Student: Which surface does the binder cover on this target, a GIY-YIG domain-containing protein from an unclassified Aquimarina?

Tutor: It covers a patch of helices, strands and loops rich in lysine and arginine. The structures here are computed rather than measured, and each change in binding reflects how a structure prediction model scores that variant's interface.

Student: The target sequence, possibly one domain of the protein, is: MLSKLKKAVDNKGVYDLIIKNADDLEQAYVGQSKNIFKRMQRHFGKSGKLKSAQEVIQGVTHKMAGSTKAEREIYEQFIIAEKYGGVIKDKSIFKKLLNKVNPVGGRYDLNSVGGLRKFKQKAREIAEKYNLPKEYQQINLN

The starting design, a 66-residue minibinder, is: MKEEEVLRGFGKSDEEIEEFLEVIKEDPSIEAGFKSAVKEEPEAAQDFYDRYEDEIDEIKEELARR

Co-folded model of the target and the binder:
């Protein structure tokens, strides 16, 4: 007797990783996916961008069951901005972040006071909706 | 094409590259953004691919059900 019902675990969310790279330097990578565990496994796999990582210093996952891609990208960007202190437009940030593209793209003007405020307001609404942290203390990577 | 060669350099097959390009051509502003970002920083190509990998997987899963 075969079950016709398949129940998929909803692993939509954001992952926030700090790794030690091959040169013994700390780097961060923030990502989002419909299945955050599959995506993280792929990153550490043979052709993934984290295959050379020596160690995972921190691995935080934020489950956002039922979320849209846009919602996950906004929260992903929120972590990049608030925890890691960066909007990916300055090449000096690339040494500490493996993220090379802003998740929200041009949907928000992150370089203006008004645009940044609008973005942060939306990001905190999403954090409330999915019961996620609404504040981060900025850290400095080694 | 220069952007395709960059993706190939990161180990993407011709099939993977074609799948990615099919996904992003749905929105010309995304496609233009990809080309601009890769011109500024070649590692952006891999990040763009990663950002659309769920959509690529969806296309692959749809085809596999046939």
């Amino acid at each position: 007797m075969l079950s016709k019902l398949k129940k998929a675990v909803d692993n939509k969310g954001v992952y926030d990783l700090i790794i030690k790279n091959a040169d013994d330097l700390e780097q961060a990578y923030v990502g989002q996916s419909k299945n955050i565990f599959k995506r993280m496994q792929r990153h550490f796999g043979k052709s993934g961008k984290l295959k050379s990582a020596q160690e995972v210093i921190q691995g935080v996952t934020h489950k956002m069951a039922g979320s849209t891609k846009a919602e996950r990208e906004i929260y992903e960007q929120f972590i990049i901005a608030e925890k890691y202190g960066g909007v990916i437009k300055d090449k000096s940030i690339f040494k500490k972040l493996l993220n090379k593209v802003n998740p929200v793209g041009g949907r928000y003007d992150l370089n203006s006071v008004g645009g940044l405020r609008k973005f942060k307001q939306k990001a905190r609404e999403i954090a409330e909706k999915y019961n996620l942290p609404k504040e981060y203390q900025q850290i400095n990577l080694n | 094409m220069k952007e395709e060669e960059v993706l190939r350099g990161f180990g993407k097959s011709d099939e993977e590259i074609e799948e990615f390009l099919e996904v992003i051509k749905e929105d010309p502003s995304i496609e233009a953004g990809f080309k601009s970002a890769v011109k500024e920083e070649p590692e952006a190509a891999q990040d763009f691919y990663d950002r659309y990998e769920d959509e690529i997987d969806e296309i692959k899963e749809e085809l596999a059900r046939r």

Where do they meet?

Tutor: Mostly along the binder's fourth helix, which faces target residues including K34, R39, R42, K49, K69, K100 and V101. All substitutions are in the binder. Each mutant is made from and compared with the current lead, initially the starting design.

Student: What does D54Y+E55Q do?

Tutor: It is predicted to impair binding severely. In helix 4, D54 hydrogen-bonds to target S33 and the K34 backbone and forms a salt bridge with R39, while E55 pairs with target K69. Both negative charges disappear, and the model cannot place the mutant reliably, so its new contacts are unknown.

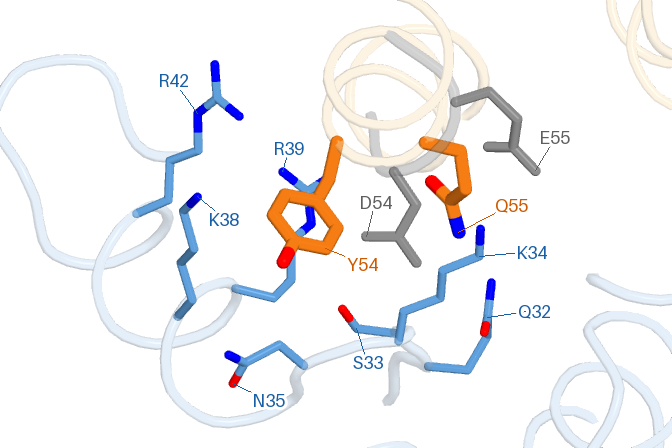
D54Y+E55Q near target S33, K34 and R39, with old side chains gray, new ones orange and target residues blue. Only one of the repeated predictions is pictured each time, with dashes for its possible hydrogen bonds; some don't hold up in repeat predictions, and the text doesn't count them.

Student: How about E41D+D54P?

Tutor: Computed binding goes down sharply, with no dependable pose. E41, in the loop before helix 4, pairs with target K91 and touches F94, and aspartate has less reach. Proline removes the D54 carboxylate and may also distort the helix.

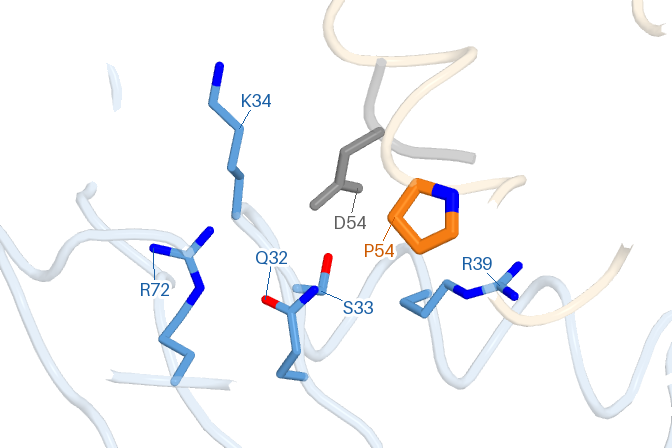
D54P beside target S33, K34 and R39.

Student: And E43L+E53D?

Tutor: That mutant scores below the current lead. Leucine gives up the E43 salt bridge and only grazes target K100, while D53 keeps the bridges to target R39 and R42. Binder F48 also loses touch with target V101. New hydrogen bonds to target S47 and a bridge from binder D50 to R39 apparently fail to compensate.

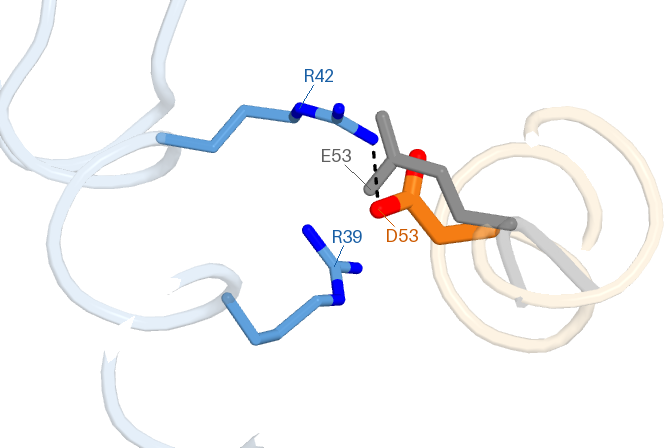
E53D with target R39 and R42.

Student: What happens with Y52H+E53R?

Tutor: It is expected to be a much weaker binder, and its placement is uncertain. Y52 rests against target K69, and E53 pairs with target R39 and R42. An arginine facing two arginines could be repelled, though the histidine may contribute too.

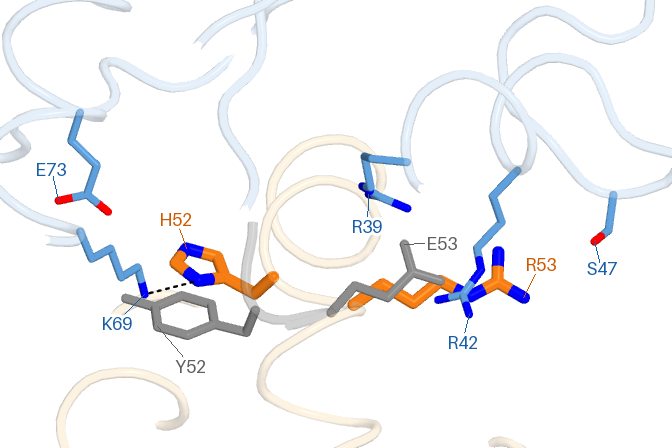
Y52H+E53R near target R39, R42 and K69.

Student: What about D47W+E55Q?

Tutor: It is far inferior by the score, and no trustworthy complex emerges. D47, in helix 4, pairs with target K49 and hydrogen-bonds to the backbone of target K100 and V101. Bulky tryptophan is unlikely to reproduce that arrangement, and E55Q again removes the charge facing target K69.

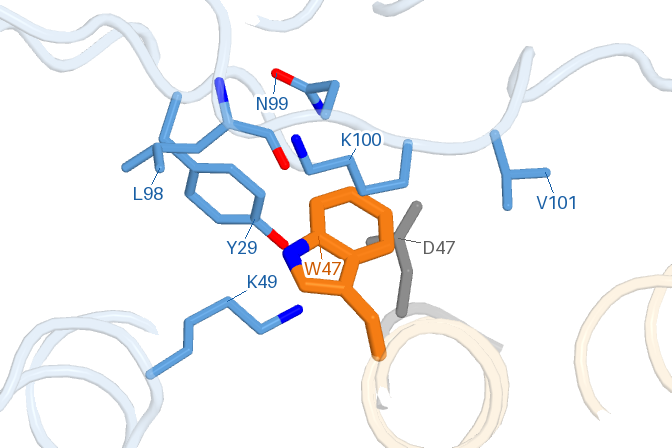
D47W beside target K49, K100 and V101.

Student: How does E41V+D47G fare?

Tutor: Computed binding drops steeply, leaving the pose unresolved. Valine cannot form the E41 salt bridge with target K91. Glycine offers no side chain to the target's K100 and V101 backbone, and it tends to loosen helices.

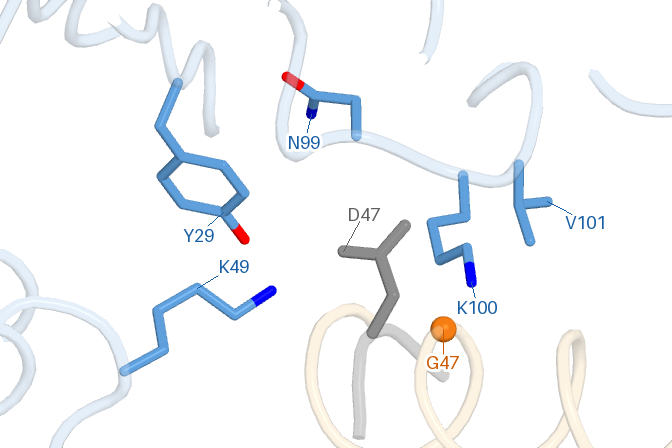
D47G beside target K49, K100 and V101.

Student: And D47T+E55A?

Tutor: It scores far below the current lead, without a credible docking position. Threonine can hydrogen-bond, but it lacks aspartate's charge and paired oxygens, which may matter at the target's K100 loop. Alanine also gives up the bridge to target K69.

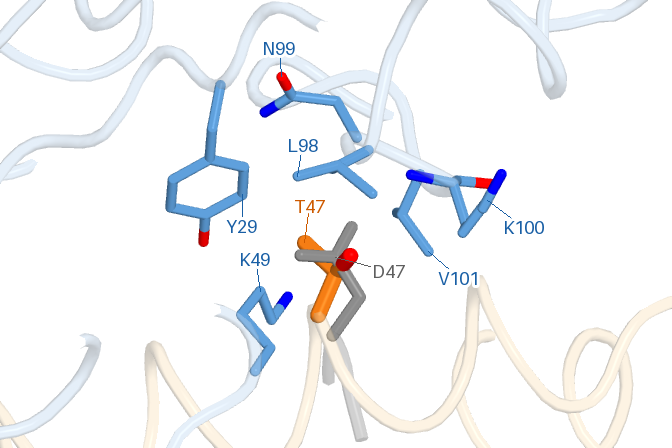
D47T laid onto the earlier design's pose, near target K49, K100 and V101.

Student: What is the result for E40K+E58D?

Tutor: A large loss of binding is predicted, and the model settles on no clear pose. E40, in helix 3, only brushes target K91, while E58, in helix 4, forms a salt bridge with target K34. Repulsion at position 40 or shorter reach at 58 could be responsible, although these modest contacts hardly explain so large a fall.

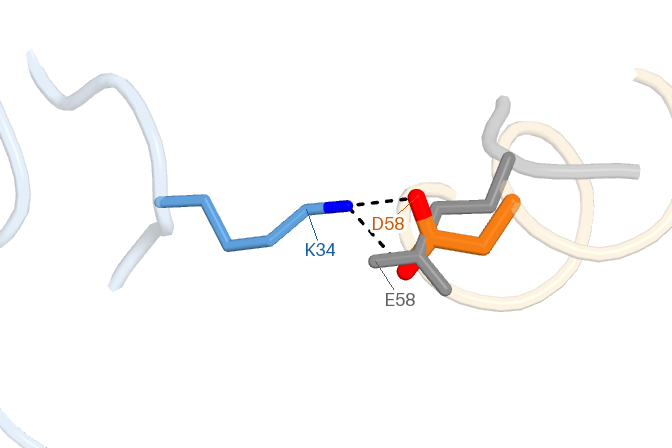
E58D with target K34.

Student: What does G9D+Q46D do?

Tutor: It is predicted to improve binding and becomes the current lead. Q46, in helix 4, merely rests against target K49, whereas D46 forms a salt bridge with it. That charge pairing is a plausible cause. Position 9, in helix 1, has no lasting target contact before or after, but an indirect effect remains possible.

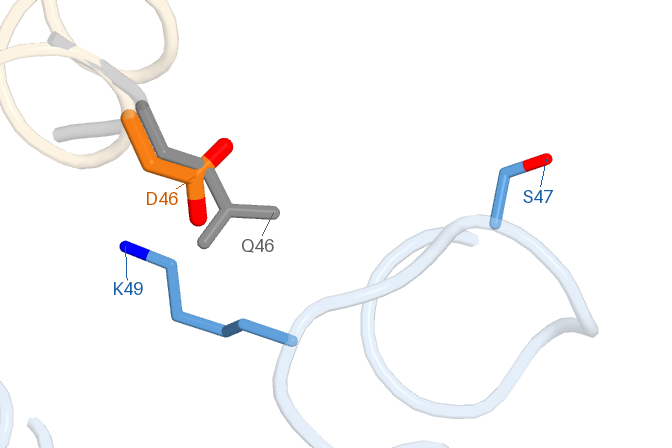
Q46D near target S47 and K49.

Student: How about R51Q+E53L?

Tutor: Computed binding goes up, and both substitutions carry forward. Q51 gives up arginine's bridge to target E76 and its contact with P103, but adds a hydrogen bond to the target V101 backbone. Its own backbone still bonds to target K69. L53 loses the glutamate's salt bridges yet still lies against target R39 and R42.

Student: Why would leucine suit two arginines?

Tutor: Arginine has a hydrocarbon stem and a flat head, both of which can pack against nonpolar groups. Removing R51 may also ease repulsion from this basic surface. Neither substitution can take the credit alone.

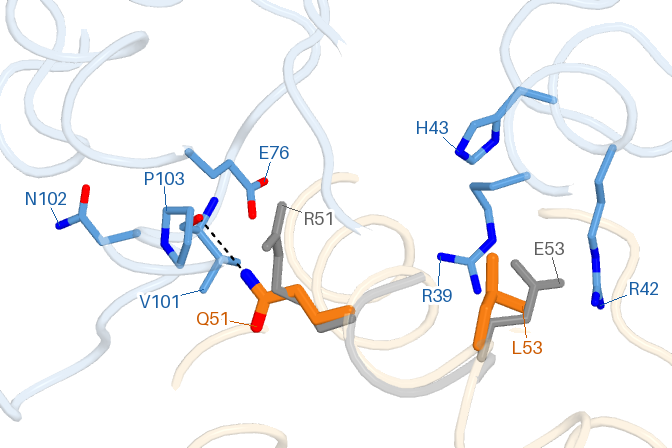
R51Q+E53L among target R39, R42, E76, V101 and P103.

Student: What happens with D47Q+D54Q?

Tutor: This is expected to be a far weaker binder, with no reliable pose. D47 bonds to the target's K100 and V101 backbone, and D54 to target S33, K34 and R39. Glutamine is polar but longer and neutral, so at least one of these sites probably needs a short, charged side chain.

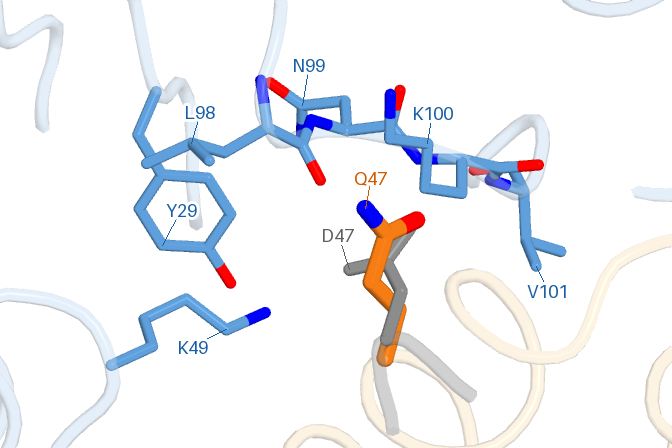
D47Q laid onto the earlier design's pose, near target K49, K100 and V101.

Student: And E41S+Y52Q?

Tutor: It is superior by the score and takes over as the current lead. Q52 hydrogen-bonds to target K69, where tyrosine only leaned against it. By now E41 merely skims target K91 and K100, so serine, with no persistent contact, sacrifices little. The new bond may explain the gain, despite binder F48 losing contact with target V101.

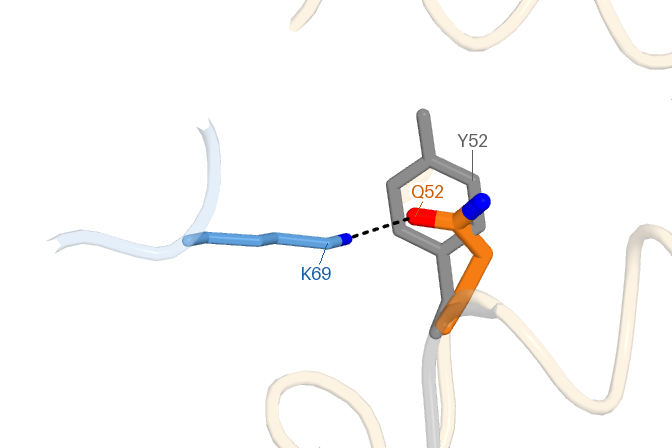
Y52Q with target K69.

Student: What about D50F+E55D?

Tutor: It is predicted to impair binding greatly. D50, in helix 4, touches target H43 and pairs with K49. Phenylalanine packs against both and makes a backbone hydrogen bond to target R39, but the salt bridge is gone. D55 keeps its bridge to target K69 with less packing, and binder Q51 loses its backbone bond to that lysine. The added ring seems a poor trade.

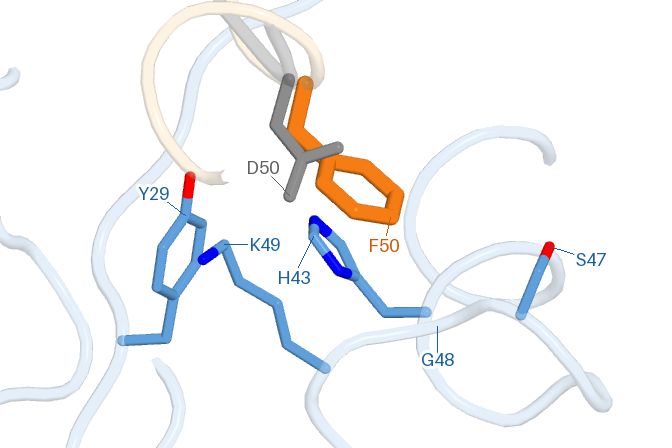
D50F near target H43 and K49.

Student: How does A44L+Q51G fare?

Tutor: It scores well below the current lead. In helix 4, leucine packs against target K100 and V101, which alanine scarcely reaches, but binder E43 loses contact with K100. G51 makes neither of glutamine's hydrogen bonds, to target K69 and V101. Those losses, perhaps with a floppier helix, appear to outweigh the new packing.

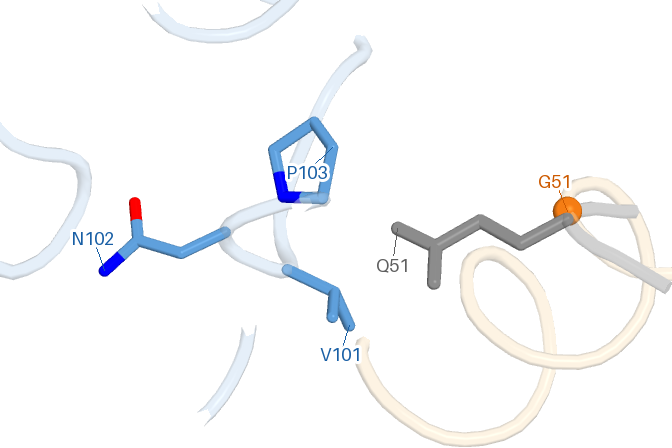
Q51G beside target V101, N102 and P103.

Student: And Q51V+D54F?

Tutor: Computed binding plunges, and the binder's position becomes uncertain. Valine's side chain cannot hydrogen-bond to the target V101 backbone, and phenylalanine cannot replace the D54 polar network with target S33, K34 and R39. Both sites plausibly need polar groups.

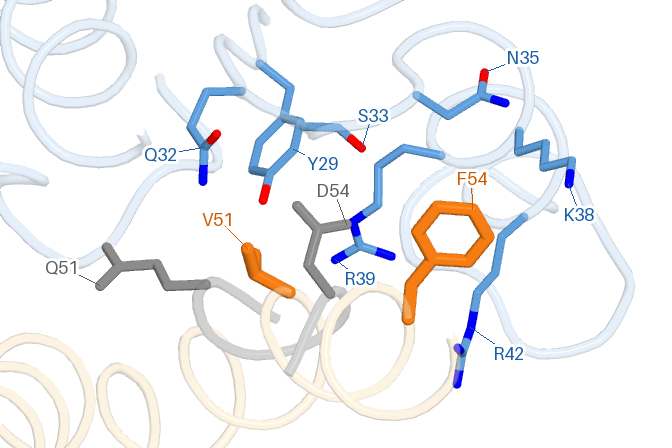
Q51V+D54F, with target Q32, S33, R39 and R42.

Student: What does A44D+D50Y do?

Tutor: The mutant is much inferior by the score, despite new contacts. D44 pairs with target K91 and touches V101. Y50 packs against target H43 and K49 and hydrogen-bonds to R39 and the S47 backbone. However, two salt bridges vanish: binder D50 to target K49, and binder D57 to target R42. As with phenylalanine, a ring at 50 seems not to replace the charge.

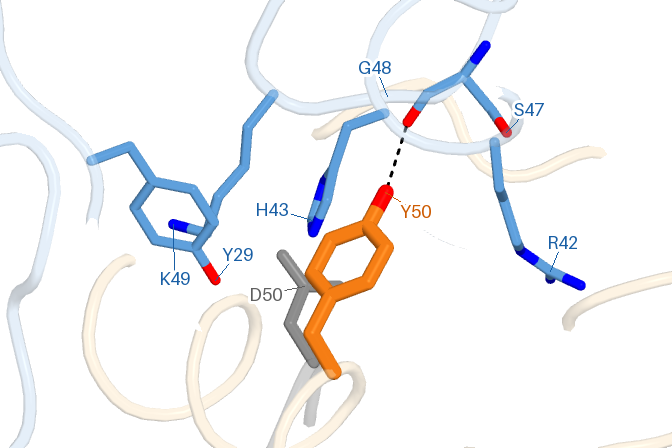
D50Y among target H43, S47 and K49.

Student: How about L53E+A64R?

Tutor: It is expected to be a considerably weaker binder. Glutamate restores the salt bridges to target R39 and R42, although it packs only against R42, whereas leucine packs against both. Position 64, farther along helix 4, makes no steady target contact with either side chain. Leucine's packing may matter, or the added positive charge may hurt from a distance. The contacts leave it unsettled.

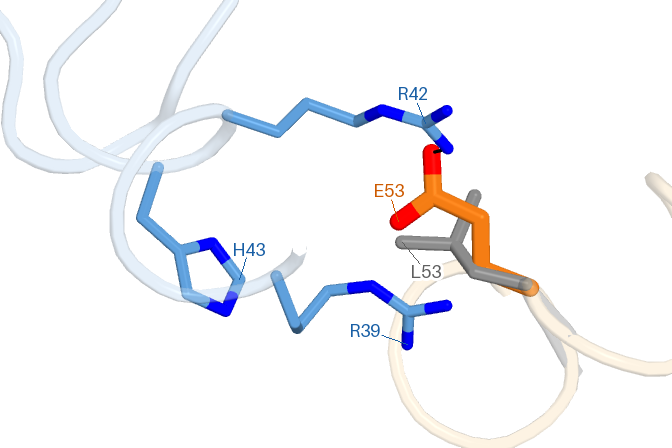
L53E near target R39, R42 and H43.

Student: What happens with A44W+D47H?

Tutor: It scores far lower, and the binder shifts on the target. W44 packs against target V101 and G105, and H47 against V101 and P103. The D47 hydrogen bonds to the target backbone disappear, as do those of binder Q51 and Q52. The larger rings probably push the helix out of register.

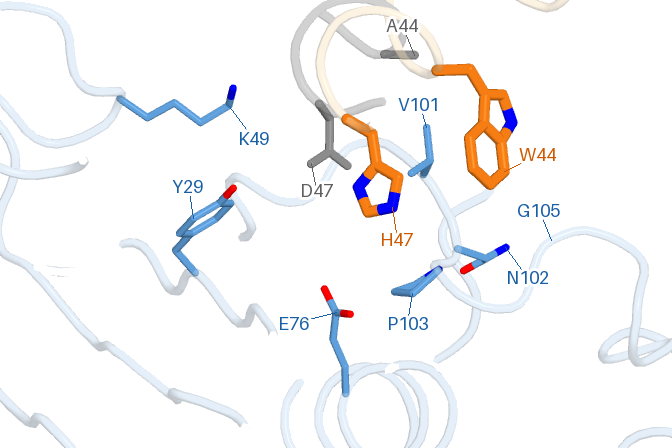
A44W+D47H near target V101, P103 and G105.

Student: And L53K+E58D?

Tutor: Computed binding falls heavily, with no convincing pose. Lysine puts a positive charge where leucine rests on target R39 and R42, so repulsion is likely, as with arginine earlier. E58D again shortens the partner of target K34.

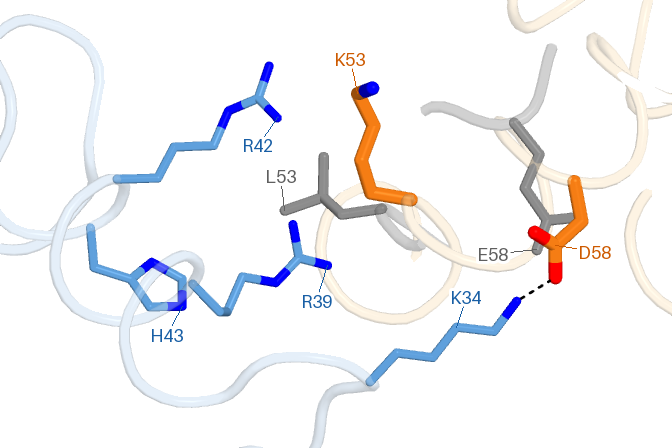
L53K+E58D near target K34, R39 and R42.

Student: Which design is best overall?

Tutor: The one carrying G9D+E41S+Q46D+R51Q+Y52Q+E53L. It scores far above the start and has a confidently predicted interface, though its real binding is unknown.

Its sequence is: MKEEEVLRDFGKSDEEIEEFLEVIKEDPSIEAGFKSAVKESPEAADDFYDQQLDEIDEIKEELARR

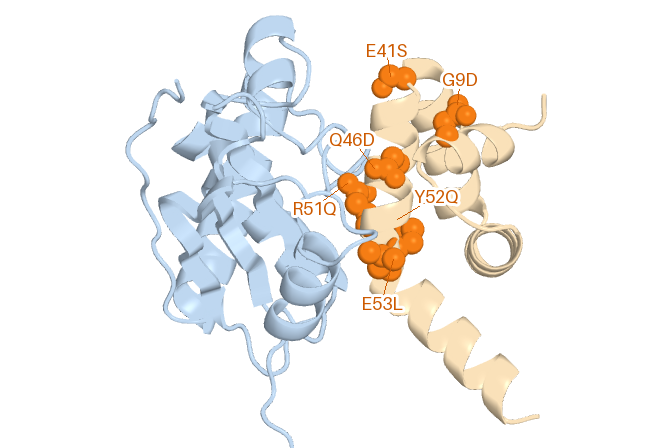
The final complex, with the target pale blue, the binder pale orange and side chains that differ from the start as orange spheres.

Student: So what does this target want from a binder?

Tutor: The predictions favor an acidic helix with well-placed hydrogen bonds. Binder D47 holds the target's K100 and V101 backbone, and binder D54 engages target S33, K34 and R39. Every mutant replacing either aspartate scores far lower. Binder D46 and D50 pair with target K49, while binder E55, D57 and E58 pair with target K69, R42 and K34, respectively.

Not every position needs a charge. The predictions favor glutamines at binder positions 51 and 52, bonding to target V101 and K69, and leucine at 53, against target R39 and R42. They argue against positive residues at 53, aromatic rings at 47, 50 or 54, glycine or proline in the contact helix, and shortening E58. Because the substitutions come in pairs, each single-position preference remains an inference.